# Designing a nanobody against an Acinetobacter SMI1/KNR4 family protein

A surface that mixes tyrosines with acidic residues poses an awkward chemical problem: its rings offer area to bury, but its hydroxyls and carboxylates are costly to strip of water. The site considered here, on an SMI1/KNR4 family protein from Acinetobacter, was of this kind.

Target sequence: MVECISNSIGKALVEKGSSLNSFFKLSVNYDYGYNYDYALIVGEKYFILGGFVKNNCLYYYIYDDYVRVVPTILFDIEKYCLNNDMSFYIDNNQGGCLGVVFNPLNKIDYWYEKYLDEDVDVVEIVNNIINLEL

Starting nanobody: QVQLVESGGGLVQPRGSLRLSCAASGFTIRLVPLSWYRQAPGKEREMVSTINGGGKRINYSDSVKGRFTISRDNAKNTVYLHMNSLKPEDTAVYYCNAGRGPYPPWGQGTQVTVSS

All structures were computer models, and effects on binding were predicted by evaluating those models, not measured. Numbering runs sequentially along each chain, without an antibody scheme. Each mutant was made from the best design so far, called the parent, and all changes were in the nanobody.

## 1. p.Gly53Ala and p.Pro102Phe

With p.Gly53Ala in CDR2 and p.Pro102Phe in CDR3, predicted affinity was higher, and this mutant became the parent. The starting nanobody could not be placed reliably on the target. Now its Ala53 lay against target Tyr66, and its Phe102 sat among target Tyr30, Phe52, Lys54 and Tyr59. A phenyl ring plausibly suited those aromatics and the lysine's aliphatic stem, although neither change was tested alone.

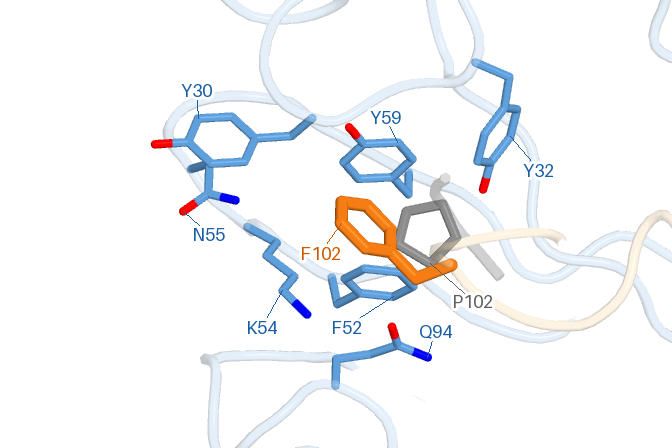
The p.Pro102Phe change, with the old side chain in gray, the new one in orange and target residues including Tyr30, Phe52, Lys54 and Tyr59 in blue. The close-ups each come from a single predicted structure, whose polar contacts are dashed; the text counts only contacts that most of the models share.

## 2. p.Gly101Asn and p.Pro104Gly

The CDR3 pair p.Gly101Asn and p.Pro104Gly was expected to hurt and was not kept. In the parent, Gly101 grazed target Val69, Tyr112 and Leu116, while Pro104 rested on target Tyr32. The mutant had no dependable binding mode. Crowding at 101 or a loosened loop at 104 could each have been responsible.

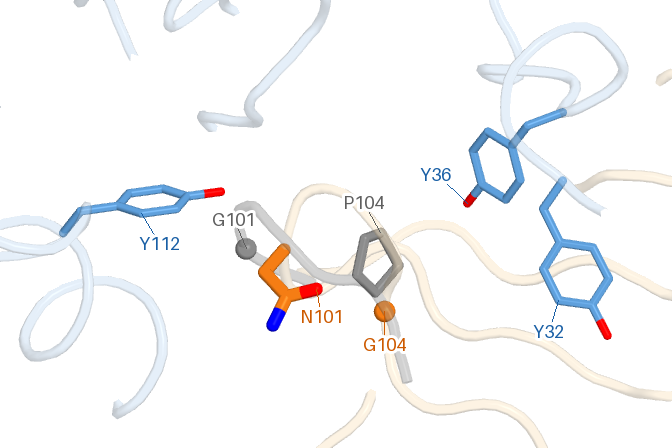
The p.Gly101Asn and p.Pro104Gly changes with target Tyr32, Tyr36 and Tyr112.

## 3. p.Gly101Trp

On its own, p.Gly101Trp was predicted to be deleterious, so the parent stayed. The glycine's light contact with hydrophobic target residues might have suggested a cavity to fill, but with an indole there the complex became uncertain. Perhaps there was little room, or the loop needed backbone angles that glycine adopts most easily.

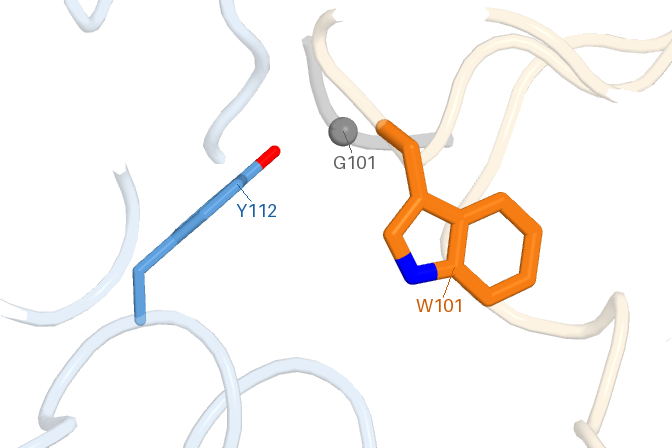
The p.Gly101Trp change beside target Tyr112.

## 4. p.Thr28Asp

Predicted affinity was lower with p.Thr28Asp in CDR1, and the change was dropped. The parent's Thr28 lay against target Glu118. The mutant could not be positioned with confidence, but an aspartate in the same place would have brought two carboxylates together, making repulsion a reasonable inference.

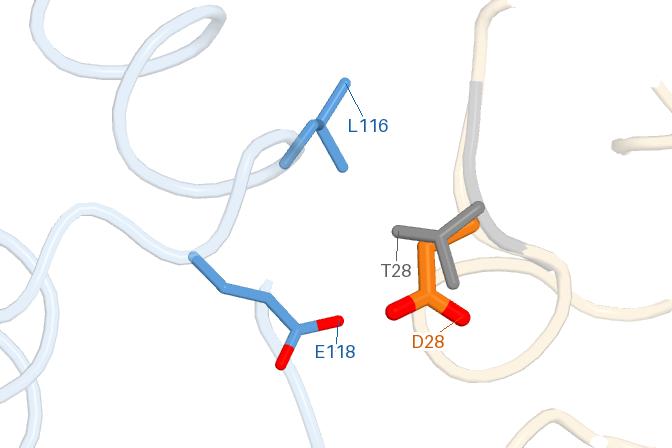
The p.Thr28Asp change laid onto the parent's pose, with target Leu116 and Glu118.

## 5. p.Gly54Ser and p.Asn97Asp

Combining p.Gly54Ser in CDR2 with p.Asn97Asp in CDR3 was expected to reduce affinity greatly, and neither was retained. The parent's Gly54 only brushed target Asp65, whereas its Asn97 both packed against and hydrogen-bonded to target Tyr36. No convincing complex emerged for the mutant. Replacing a neutral amide with a charge beside that ring may have been costly, though the serine could also have contributed.

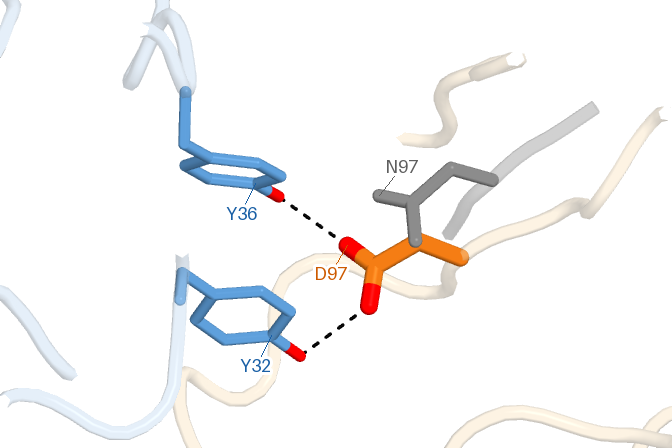
The p.Asn97Asp change with target Tyr32 and Tyr36.

## 6. p.Ala53Leu and p.Phe102Met

The mutant carrying p.Ala53Leu and p.Phe102Met had lower predicted affinity and was set aside. Its placement was unresolved, whereas the parent held Ala53 on target Tyr66 and Phe102 in the cluster around target Phe52 and Tyr59. Both replacements were hydrophobic, so shape probably mattered: leucine may have been too bulky, or flexible methionine a poor substitute for a flat ring.

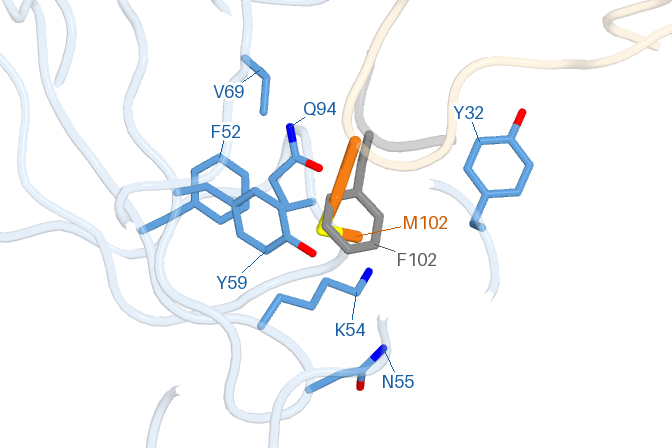
The p.Phe102Met change among target residues including Phe52, Lys54, Tyr59 and Val69.

## 7. p.Ala53Leu and p.Gly101Leu

Together, p.Ala53Leu and p.Gly101Leu were predicted to be strongly deleterious, leaving the parent in place. Two small nanobody residues, one on target Tyr66 and one near target Val69, Tyr112 and Leu116, had been enlarged, and the model no longer settled on an interface. This fitted a need for glycine at 101, although the share due to Leu53 could not be separated.

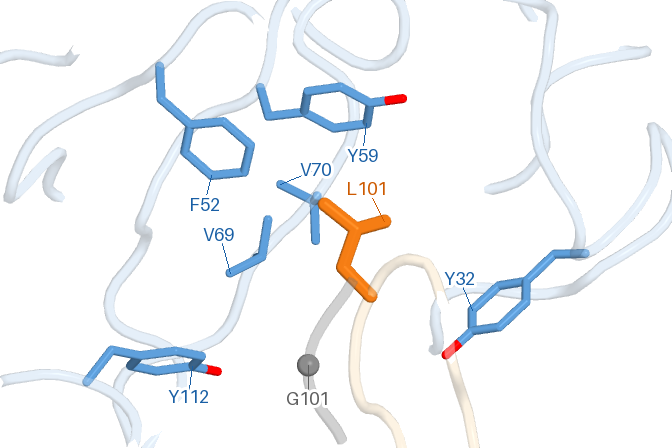
The p.Gly101Leu change with target residues including Phe52, Tyr59, Val69 and Tyr112.

## 8. p.Leu31Phe

In CDR1, p.Leu31Phe was expected to enhance affinity and was carried forward. Like the leucine, Phe31 leaned on target Tyr66, but it offered a ring-to-ring contact. Elsewhere, nanobody Pro33 gained packing with target Ala39, and nanobody Phe102 with target Val69. The benefit may therefore have come partly from better seating of both loops.

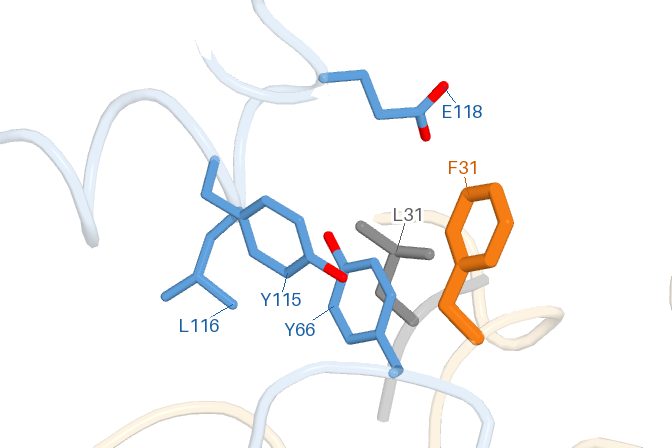
The p.Leu31Phe change with target Tyr66, Tyr115, Leu116 and Glu118.

## 9. p.Val32Leu

The neighbouring change, p.Val32Leu, was predicted to be beneficial and gave the next parent. Valine had scarcely reached target Tyr66, while the longer leucine packed against it. The nanobody's Phe31 also met target Asp65, and its Arg57 gained a salt bridge to target Asp37 and contact with target Ala39. One extra carbon apparently improved the fit beyond its own surroundings.

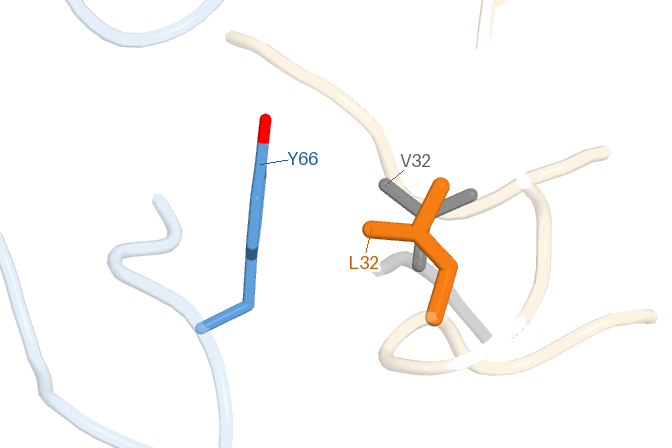
The p.Val32Leu change beside target Tyr66.

## 10. p.Pro104Met

Predicted affinity was much lower with p.Pro104Met in CDR3, which was discarded. The parent's Pro104 nestled against target Tyr32 and Tyr36, with a hydrogen bond from its backbone to the former. The methionine mutant yielded no trustworthy arrangement. Proline probably supplied both a compact surface and a restrained backbone, a combination that neither methionine nor the earlier glycine could offer.

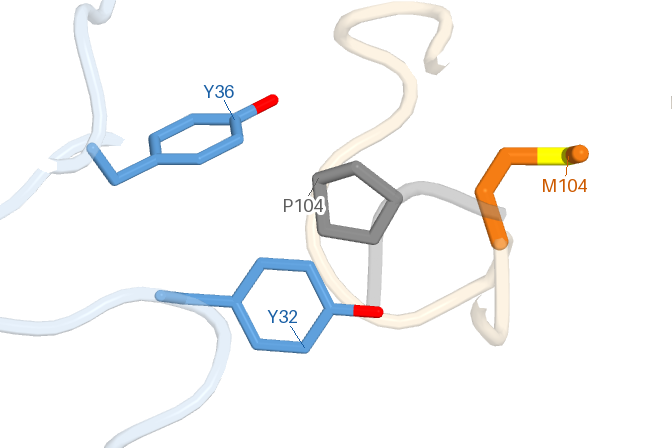
The p.Pro104Met change laid onto the parent's pose, with target Tyr32 and Tyr36.

## 11. p.Thr50Ile and p.Tyr103Ile

Pairing p.Thr50Ile in CDR2 with p.Tyr103Ile in CDR3 was expected to hurt badly, and the parent was retained. Nanobody Ile50 touched target Asp37 and Ala39 as threonine had, but Ile103 gave up the tyrosine's contact with target Tyr32 and found no lasting partner.

The nanobody also shifted. Its Thr28, Arg30 and Phe31 gained contacts with target Leu116, Glu118 and Tyr115, respectively, while its CDR1 lost contacts at target Asp65, Tyr66 and Ala39. Removing a hydroxyl beside target Asp37 may have been unfavorable, but this mixed exchange did not clearly explain so large an effect.

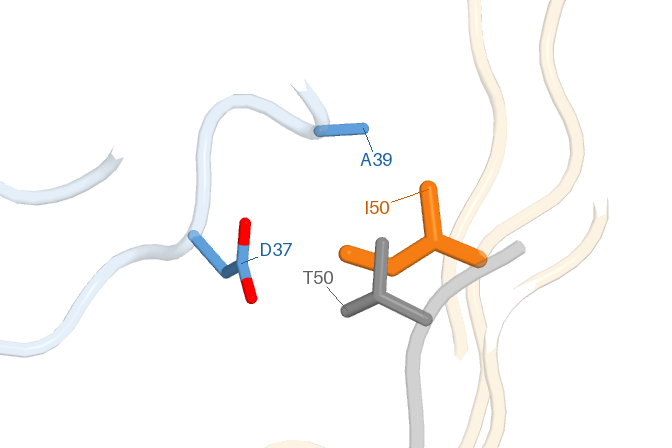
The p.Thr50Ile change with target Asp37 and Ala39.

## 12. p.Pro33Leu and p.Tyr103Glu

Pairing p.Pro33Leu in CDR1 with p.Tyr103Glu in CDR3 was expected to help, and both entered the parent. Nanobody Leu33 kept the proline's contacts with target Ala39 and Arg68 and added target Tyr38. Its Glu103 left target Tyr32 and merely skimmed target Asn55.

Again the nanobody moved: its Thr28 hydrogen-bonded to the backbone of target Leu116, and its Arg30 formed a salt bridge with target Glu118. Its Phe31, Leu32 and Thr50 lost contact with target Asp65, Tyr66 and Asp37, respectively. Since the previous mutant had gained the same polar bonds, the broader packing of Leu33 seemed a likelier explanation, though it was never isolated.

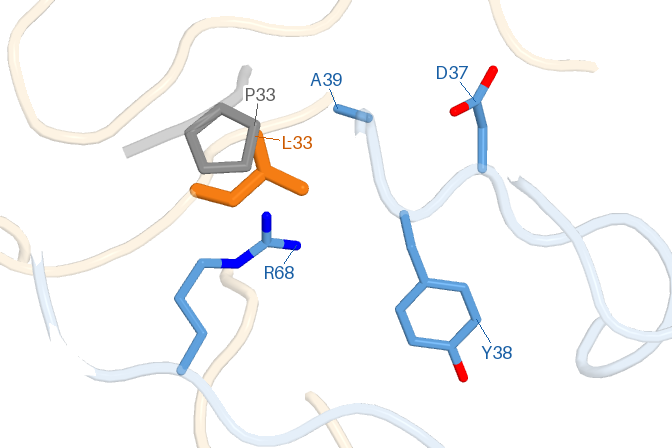
The p.Pro33Leu change with target Asp37, Tyr38, Ala39 and Arg68.

## 13. p.Phe31Val and p.Thr50Lys

With p.Phe31Val and p.Thr50Lys, predicted affinity was far lower, and the parent stood. Its Phe31 by now contacted target Tyr66, Tyr115, Leu116, Glu118 and Val123, and its Thr50 lay on target Ala39. The mutant lacked a well-defined orientation. Valine was probably too short to span that patch, and lysine may have forced a long, charged side chain into a close contact.

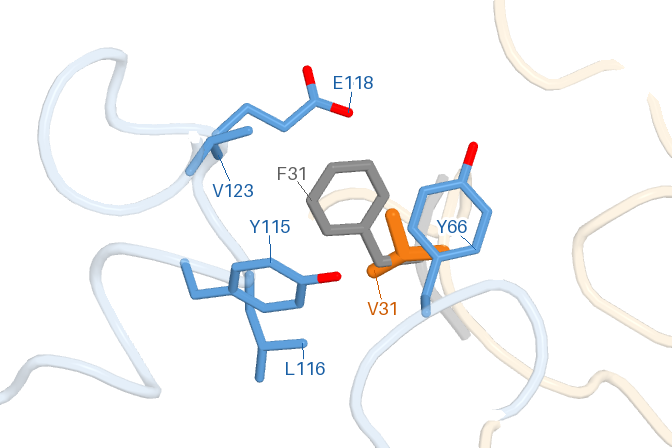
The p.Phe31Val change with target Tyr66, Tyr115, Leu116, Glu118 and Val123.

## 14. p.Leu33Gln and p.Arg57Thr

The combination of p.Leu33Gln in CDR1 and p.Arg57Thr in CDR2 was predicted to be highly deleterious and was not adopted. Nanobody Gln33 lost the leucine's contact with target Ala39 but still lay against target Tyr38 and Arg68, adding hydrogen bonds to the target's Tyr36, Arg68 and Asp37 backbone.

The parent's Arg57 had formed a salt bridge with target Asp64, rested on target Ile41 and hydrogen-bonded to the backbone of target Ala39, whereas threonine hardly reached that alanine. Hydrogen bonds from nanobody Glu44 to target Asn35 and from the nanobody's Gly54 backbone to target Asp65 also disappeared. The glutamine's new bonds apparently did not repay these losses.

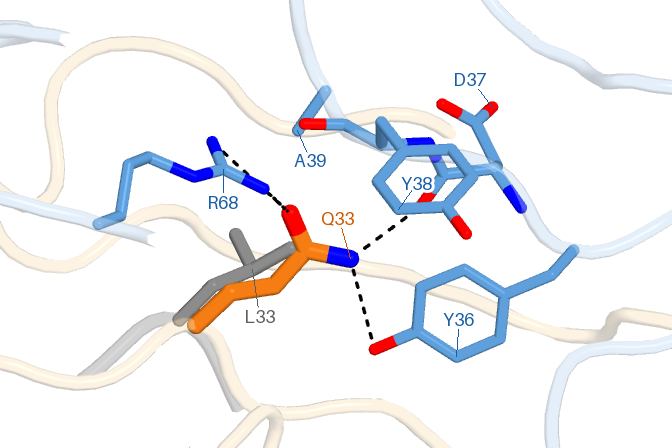
The p.Leu33Gln change with target Tyr36, Asp37, Tyr38, Ala39 and Arg68.

## 15. p.Arg57Gly

Alone, p.Arg57Gly was expected to reduce affinity sharply, and the parent was kept. Glycine maintained none of the arginine's contacts. The hydrogen bonds from nanobody Glu44 and Gly54 vanished again, and nanobody Leu33 parted from target Arg68. Despite lying near that positively charged target residue, the nanobody's arginine seemed to brace a wider stretch of the interface.

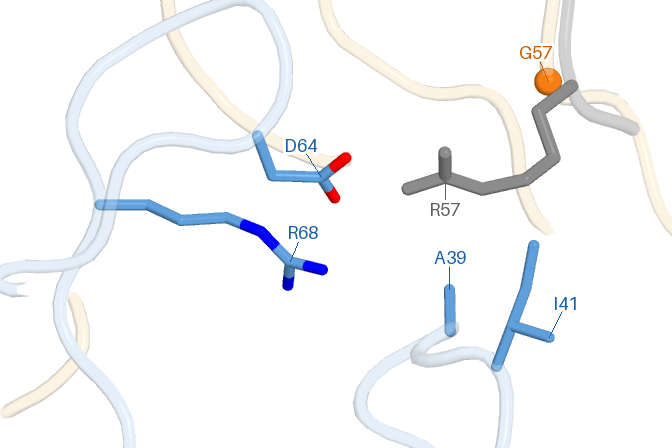
The p.Arg57Gly change with target Ala39, Ile41, Asp64 and Arg68.

## The resulting design and what the target favored

The best design was mutant 12, carrying p.Leu31Phe, p.Val32Leu, p.Pro33Leu, p.Gly53Ala, p.Pro102Phe and p.Tyr103Glu. Its predicted affinity was far higher than that of the start, and its interface was modelled with confidence.

Final nanobody: QVQLVESGGGLVQPRGSLRLSCAASGFTIRFLLLSWYRQAPGKEREMVSTINAGGKRINYSDSVKGRFTISRDNAKNTVYLHMNSLKPEDTAVYYCNAGRGFEPPWGQGTQVTVSS

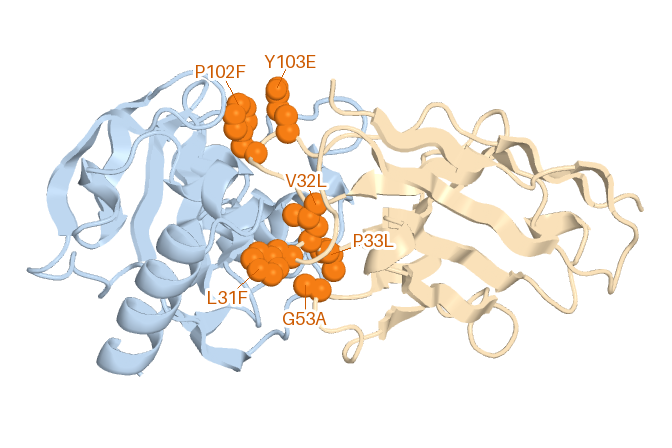
The whole final complex, with the target in pale blue, the nanobody in pale orange and side chains that differ from the start as orange spheres.

The predictions favored two aromatic anchors on the binder: Phe31 between target Tyr66 and the helical patch around Leu116, and Phe102 against target Phe52, Lys54 and Tyr59. They also favored binder leucines at 32 and 33 and a small alanine at 53, although the evidence for 33, 53 and 102 came only from paired changes. Target Tyr32 and Tyr36 were covered by the binder's neutral Asn97 and its framework Tyr37, Arg45 and Trp106. Binder arginines met the target's acids, with Arg57 reaching Asp64 and the untested Arg30 reaching Glu118.

The clearest things to avoid in the binder, by these predictions, were bulk at Gly101, replacement of Pro104, truncation of Arg57 and an acid at 28 facing target Glu118. Paired changes also cautioned against aspartate at 97, valine at 31, and isoleucine or lysine at 50. Overall, the models favored fuller hydrophobic side chains in CDR1, a CDR3 that kept its Gly101 and Pro104, and positive charges with enough reach to meet the target's carboxylates.